# Fitting a nanobody to an MbcA/ParS/Xre antitoxin

A surface built from helices and loops poses a mixed chemical problem. Covering its nonpolar side chains releases water favorably, but covering the polar groups beside them costs energy unless the binder replaces their hydrogen bonds. Here that surface belongs to an MbcA/ParS/Xre antitoxin family protein from Pseudomonadaceae, and the binder is a nanobody. All structures and outcomes below are computed predictions, untested by experiment.

Target sequence: MPESGVAEHLEQVEALAIEVFGSRATALAWLASPNFALDGRTPHSLCTTILGALQVRRLLRSIEYGGVL

Starting nanobody: QVQLQESGGGLVQAGDSLRLSCAASGRTSGIIESGWFRQAPGKEREFVAGISASGGSIHYADFVKGRFTISRDNVKNTVYLQMNSLKPEDTAVYYCAAESREYVGGELTVPMYWGQGTQVTVSS

Predicted complex (target, then binder):
Amino acid sequence: MPESGVAEHLEQVEALAIEVFGSRATALAWLASPNFALDGRTPHSLCTTILGALQVRRLLRSIEYGGVL
Amino acid sequence: QVQLQESGGGLVQAGDSLRLSCAASGRTSGIIESGWFRQAPGKEREFVAGISASGGSIHYADFVKGRFTISRDNVKNTVYLQMNSLKPEDTAVYYCAAESREYVGGELTVPMYWGQGTQVTVSS
């Protein structure tokens, strides 16, 4: 049985985005915007599953370090 | 501060081909990925194809099924969408989009820029 970890993973993604972008406003705007690395989905939409949230965390780390891409 | 201009849309017959172009100008050095979305009347905008700035990563929506090809010319700052075997279901406004990694006031942002759209109409 999966834990109800989806809300916790979303909170962790939001915290990481705030850390990466340096402001809550920019982080939340990014999370709600379509993203090419996510095939046009928003990062928020992927955070409805644990695997999607992990994918978003990887993307945030890539953005943070300027193109681990 | 990226401007995107689409061209190449038009009215064609089912089975025809079209090539869309998207020229980027302004501060283009921060672009990390570019591509295409489309929106048919009464429908939500949907992803079509994307290509990384290096050209090493390319993605297509499932409905493309090998009919469309995205490419880029980094000298011209232009992204292309070659659309073959067009169907009436492909009728839509096609929007170019570019995702850019930028610093504004020392803060990292990743804005998405959009073109104005180009109409593609495929008649049977």

Residues are numbered sequentially along each chain, without an antibody numbering scheme. Each variant makes one substitution in the parent sequence, meaning the best design so far. The starting nanobody has no reliable modelled placement on the target, so its contacts cannot be assigned.

## The binder's CDR1 and CDR2

Problem: What follows from valine in place of Ser34 in the binder's CDR1?

Solution: Computed binding goes down. Valine trades a hydroxyl for a branched, nonpolar group, but the complex remains too uncertain for contacts to explain the decline.

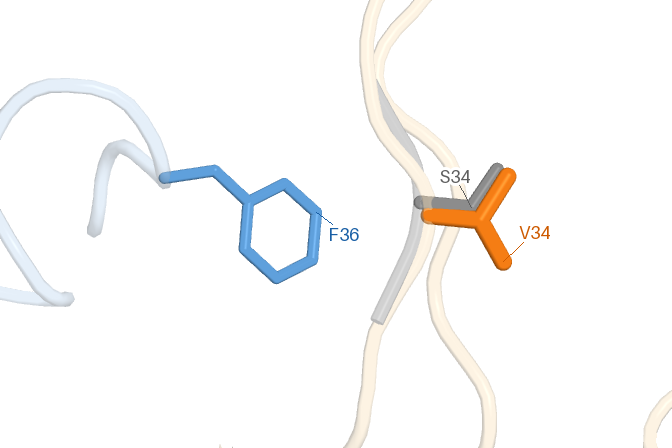
Valine in place of Ser34 is shown with target Phe36, with the old side chain gray, the new one orange and the target blue. Only one of the repeated predictions is pictured each time, with dashes for its possible hydrogen bonds; the text goes by what most predictions agree on, which may be fewer bonds.

Problem: How does leucine in place of His59, a polar ring in CDR2, fare?

Solution: It is expected to reduce affinity. No dependable binding arrangement emerges, and histidine stays.

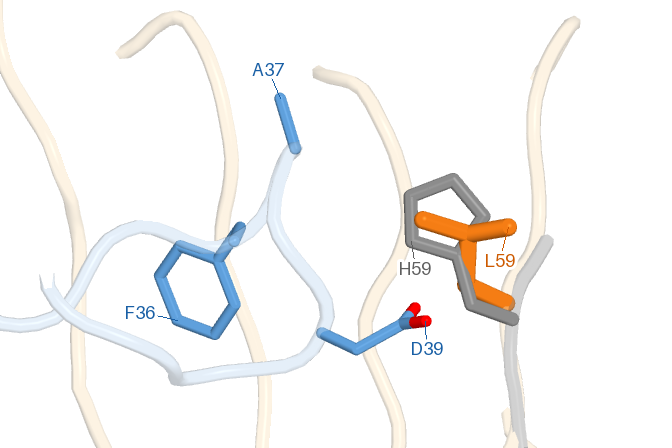
Leucine in place of His59 appears with target Phe36, Ala37 and Asp39.

Problem: Isoleucine in place of Gly50 adds nonpolar bulk to CDR2. What is the effect?

Solution: The substitution is predicted to be damaging. Crowding is conceivable, though there is no trustworthy complex in which to check.

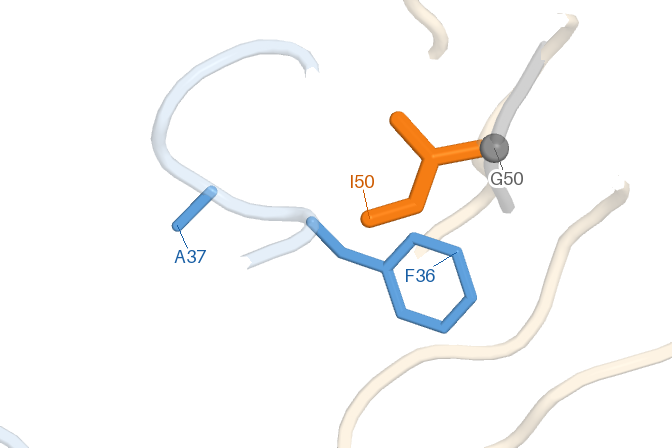
Isoleucine in place of Gly50 appears with target Phe36 and Ala37.

Problem: Alanine in place of Gly35 adds a methyl group to CDR1. What happens?

Solution: Computed binding goes down, and the placement is still unresolved. Glycine may supply space or backbone freedom that alanine cannot.

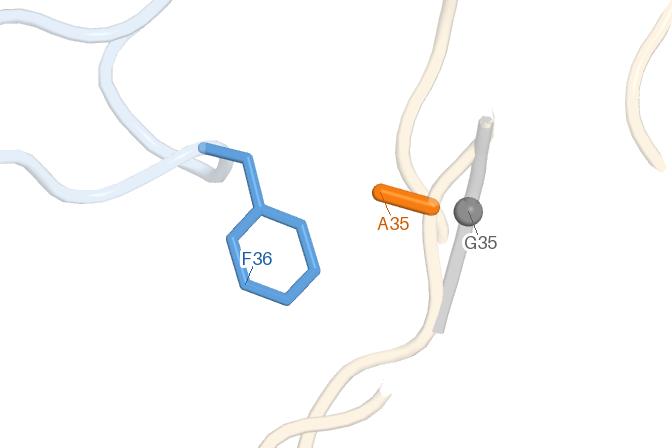
Alanine in place of Gly35 appears with target Phe36, the old binder overlaid on the new pose.

## Along the binder's CDR3

Problem: What comes of leucine in place of Ala98, which enlarges a nonpolar side chain?

Solution: It is predicted to be tolerated, with essentially no change. The binder still lacks a clear position, and leucine is not carried forward.

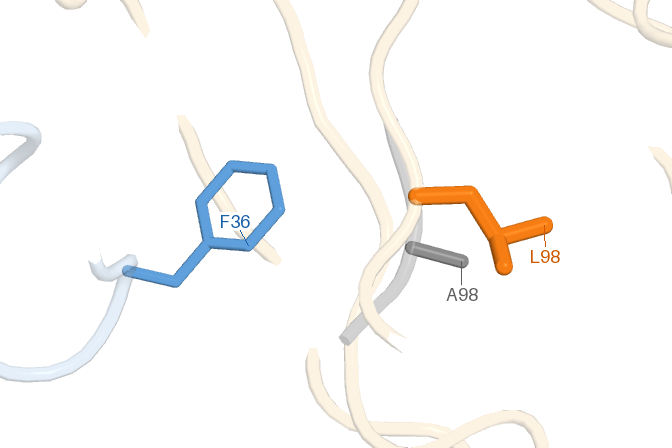
Leucine in place of Ala98 appears with target Phe36.

Problem: Tyrosine in place of Met112 swaps a flexible chain for an aromatic ring. How does it compare?

Solution: This variant is expected to reduce affinity, with no reliable contacts to say why. The starting nanobody remains the parent sequence.

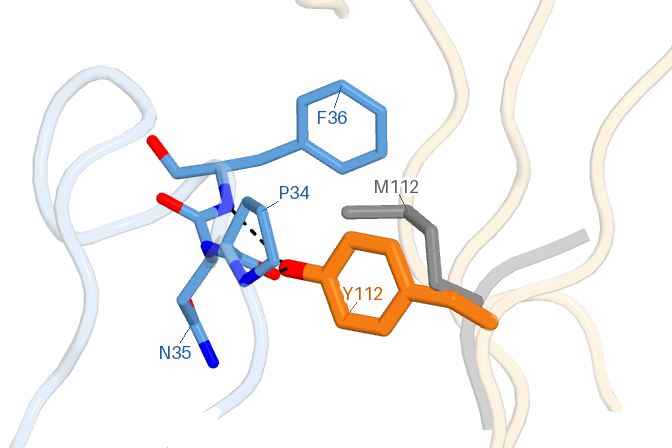
Tyrosine in place of Met112 appears with target Pro34, Asn35 and Phe36.

Problem: Lysine in place of Glu107 turns a negative charge positive. What results?

Solution: Computed binding goes up sharply, and this variant becomes the parent sequence. A well-defined complex appears, in which Lys107 rests against target Gly22 and hydrogen bonds to its backbone. Lysine can donate a hydrogen bond to a carbonyl oxygen, which charged glutamate cannot, and this may help settle the loop on the target.

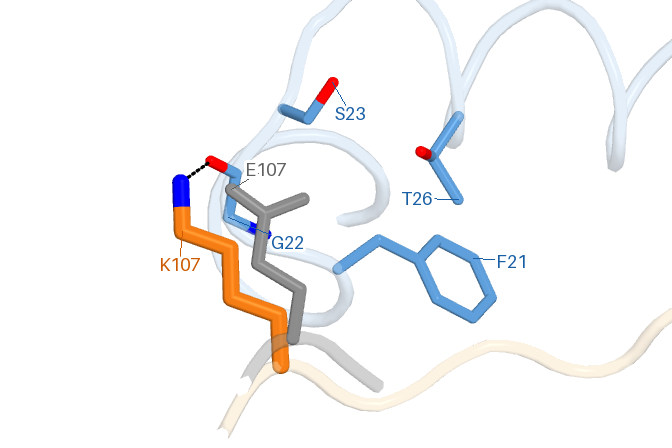
Lysine in place of Glu107 appears with target Phe21, Gly22, Ser23 and Thr26.

## Around target Phe36 and Phe21

Problem: Binder Glu99 in CDR3 hydrogen bonds to target Asn35 and the backbone of Phe36, and also lies against Phe36. What does asparagine in place of Glu99 do?

Solution: It is predicted to be severely damaging, and the complex loses its definition. Asparagine is shorter and neutral, so it probably cannot reproduce glutamate's hydrogen bonds.

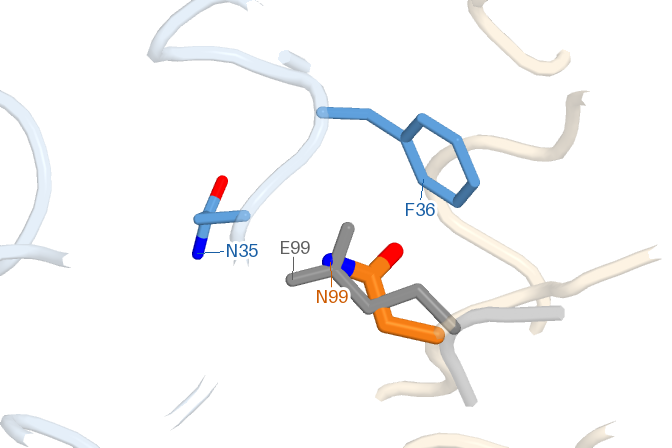
Asparagine in place of Glu99 appears with target Asn35 and Phe36.

Problem: With Lys107 present, binder Gly35 just grazes target Phe36. How does alanine in place of Gly35 fare in this setting?

Solution: Computed binding goes down steeply, leaving no credible placement. A faint contact need not mean spare room: the absence of a side chain may be what accommodates the target's ring.

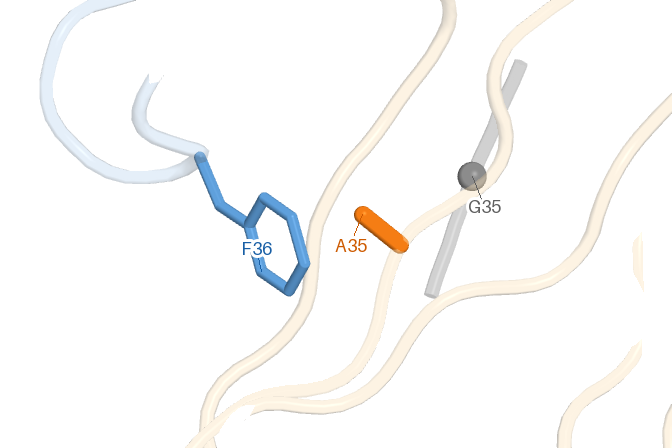
Alanine in place of Gly35 appears with target Phe36.

Problem: Binder Leu108 in CDR3 nestles against target Phe21 and Ile63. What follows from lysine in place of Leu108?

Solution: The substitution is expected to reduce affinity greatly, and the binder can no longer be placed reliably. These nonpolar neighbors likely offer a charged amine no compensation for lost water, unlike the backbone partner available to Lys107.

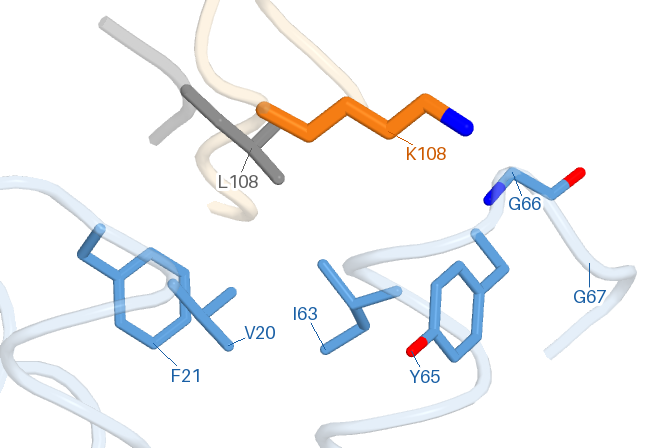
Lysine in place of Leu108 appears with target Val20, Phe21, Ile63, Tyr65, Gly66 and Gly67.

Problem: Phenylalanine in place of Gly35 puts a ring where the binder lightly meets target Phe36. What happens?

Solution: It is predicted to be highly damaging. No convincing complex remains, plausibly because there is too little room for the rings to stack.

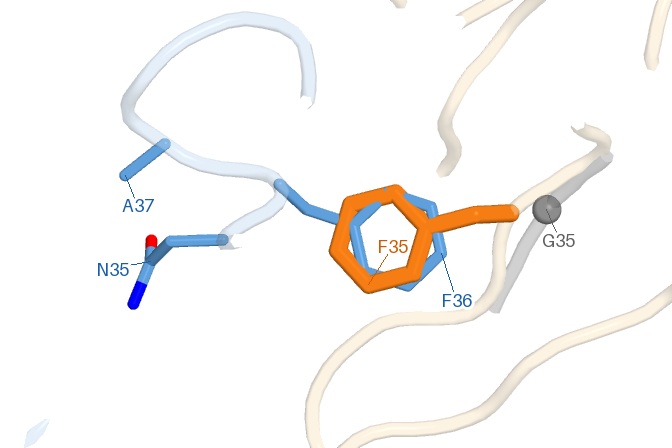
Phenylalanine in place of Gly35, overlaid on the parent's pose, appears with target Asn35, Phe36 and Ala37.

Problem: Binder Thr109 in CDR3 brushes target Phe21 and Thr26. What is the effect of serine in place of Thr109?

Solution: Computed binding goes up, and Ser109 joins Lys107 in the parent sequence. Serine keeps the same light contacts, while binder Trp114 loses its packing against target Pro34. These contacts do not explain the gain, although dropping threonine's methyl group might let the loop sit more comfortably.

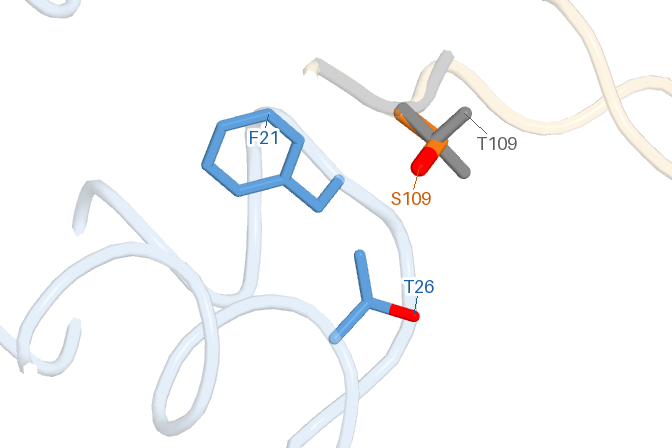
Serine in place of Thr109 appears with target Phe21 and Thr26.

Problem: Binder Glu99 now lies against both target Asn35 and Phe36, with its hydrogen bonds intact. How does asparagine in place of Glu99 fare alongside Ser109?

Solution: It is expected to reduce affinity, so glutamate stays. Asn99 only skims target Phe36 and Leu69, and the hydrogen bonds vanish. This supports the inference that polarity alone is insufficient without glutamate's reach or charge.

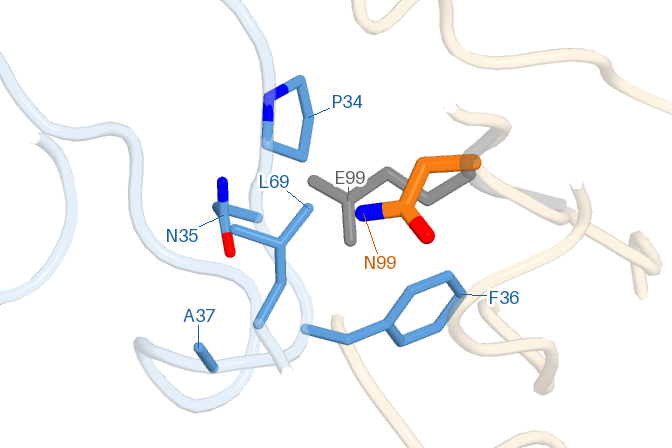
Asparagine in place of Glu99 appears with target Pro34, Asn35, Phe36, Ala37 and Leu69.

Problem: Binder Gly35 still makes marginal contact with target Phe36. What comes of tyrosine in place of Gly35?

Solution: Computed binding goes down by a wide margin, and the placement becomes uncertain. Alanine, phenylalanine and tyrosine all fare poorly here, suggesting a need for glycine's small size or backbone freedom.

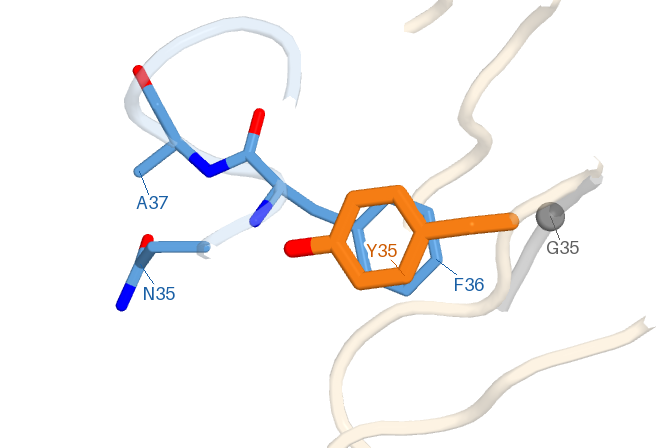
Tyrosine in place of Gly35, overlaid on the parent's pose, appears with target Asn35, Phe36 and Ala37.

## Around target Ile63

Problem: What does tyrosine in place of Leu108 do to the binder, where leucine meets target Phe21 and Ile63?

Solution: It is predicted to be very damaging, with no dependable complex. Taken with the lysine variant, this suggests that the patch prefers a compact, wholly nonpolar side chain to a longer one with a polar tip.

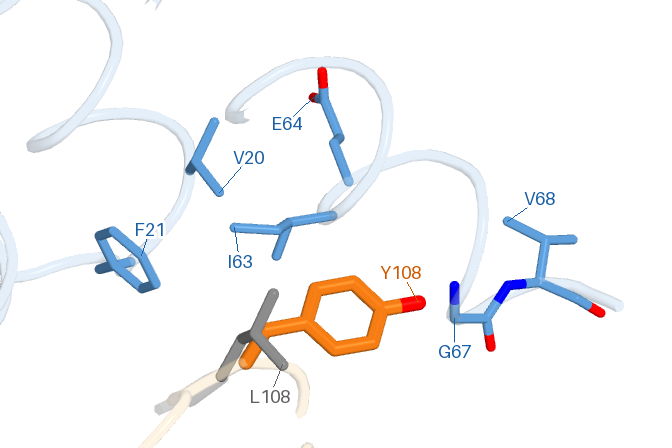
Tyrosine in place of Leu108 appears with target Val20, Phe21, Ile63, Glu64, Gly67 and Val68.

Problem: Binder Arg101 in CDR3 hydrogen bonds to the backbone of target Ile63 and leans on Gly66. How does phenylalanine in place of Arg101 compare?

Solution: This variant is expected to reduce affinity substantially, and its position on the target is unclear. Phenylalanine has no donor to replace arginine's guanidinium group, which probably leaves the target's carbonyl without a partner.

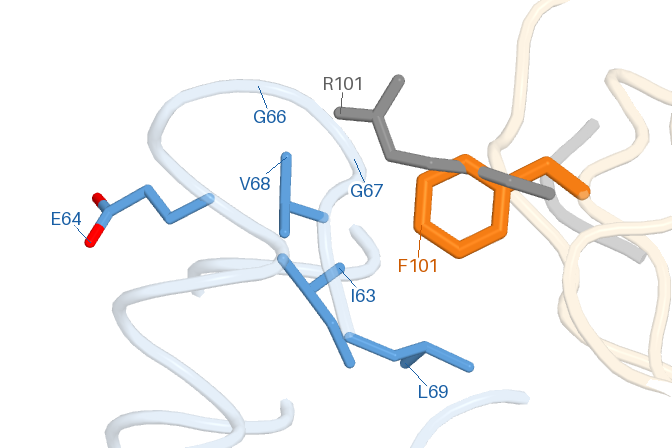
Phenylalanine in place of Arg101 appears with target Ile63, Glu64, Gly66, Gly67, Val68 and Leu69.

## Side chains flanking target Phe36

Problem: Binder Glu33 in CDR1 sits against target Phe36. What results from alanine in place of Glu33?

Solution: The substitution is predicted to be advantageous and enters the parent sequence. Ala33 keeps the contact with Phe36. Meanwhile, binder His59 gains packing against target Asp39 and gives up a hydrogen bond to the Phe36 backbone. A methyl group likely suits the ring better than a carboxylate does, though the change at His59 may also matter.

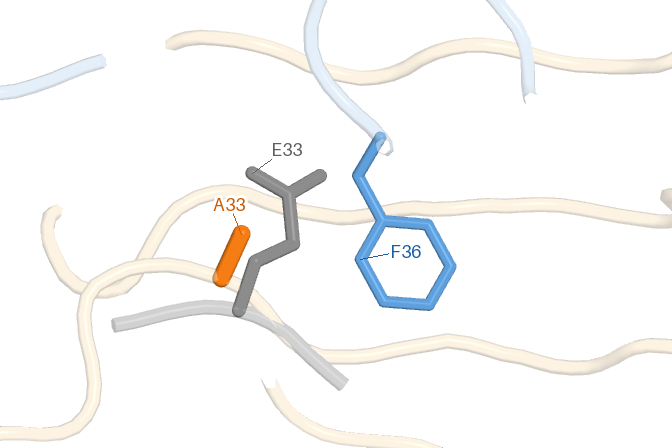
Alanine in place of Glu33 appears with target Phe36.

Problem: Binder Ala97, at the base of CDR3, also touches target Phe36. What follows from proline in place of Ala97?

Solution: Computed binding goes down, and alanine stays. Pro97 still meets Phe36, but binder His59 loses its packing against target Asp39. Proline restricts the backbone and lacks an amide hydrogen, so it may distort the surrounding binding surface.

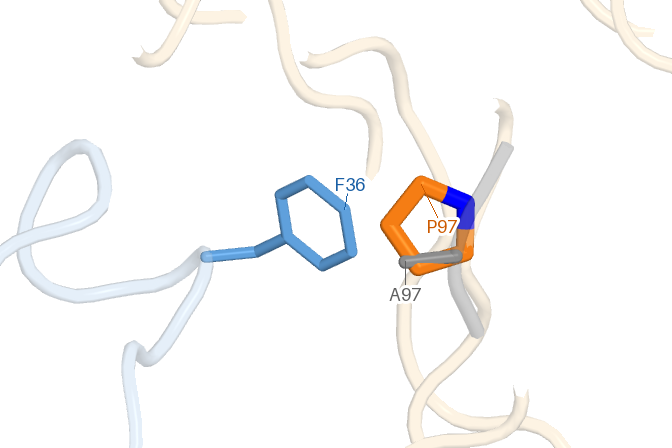
Proline in place of Ala97 appears with target Phe36.

## The whole interface

The best design combines alanine in place of Glu33, lysine in place of Glu107 and serine in place of Thr109. Together they are expected to enhance affinity greatly over the start, and the interface is modelled with confidence.

Final nanobody: QVQLQESGGGLVQAGDSLRLSCAASGRTSGIIASGWFRQAPGKEREFVAGISASGGSIHYADFVKGRFTISRDNVKNTVYLQMNSLKPEDTAVYYCAAESREYVGGKLSVPMYWGQGTQVTVSS

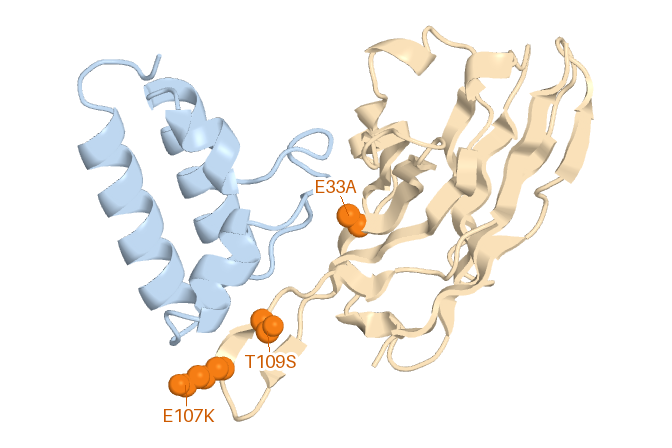
The final complex shows the target in pale blue and the binder in pale orange, with side chains that differ from the start as orange spheres.

The predictions favor a close-fitting, largely nonpolar surround for target Phe36. Binder Ala33, Gly35 and Ala97 supply its small members, while Met112 and the framework residues Phe37 and Phe47 supply larger surfaces. A second nonpolar patch pairs binder Leu108 and Val110 with target Phe21 and Ile63, with Val110 also reaching target Trp30. Binder Ile32 covers target Leu69. The roles of Ile32, Phe37, Phe47 and Val110 rest on modelled contacts alone, since no variant changes them.

Around these patches, the predictions favor polar side chains with enough reach to hydrogen bond, especially to the target's backbone. Binder Glu99 meets the backbone at Phe36, Arg101 at Ile63 and Glu64, and Lys107 at Gly22, while binder His59 bonds to target Asp39. At binder position 109, serine is preferred to threonine for reasons that remain unclear.

In the binder, the predictions argue against added bulk at 35, proline at 97, a shorter neutral residue at 99, a ring without a donor at 101, a charged or bulky polar residue at 108, and glutamate at 33 or 107. Overall, they favor leaving room for the target's aromatic rings, lining that room with nonpolar groups, and giving the neighboring backbone its hydrogen-bond partners.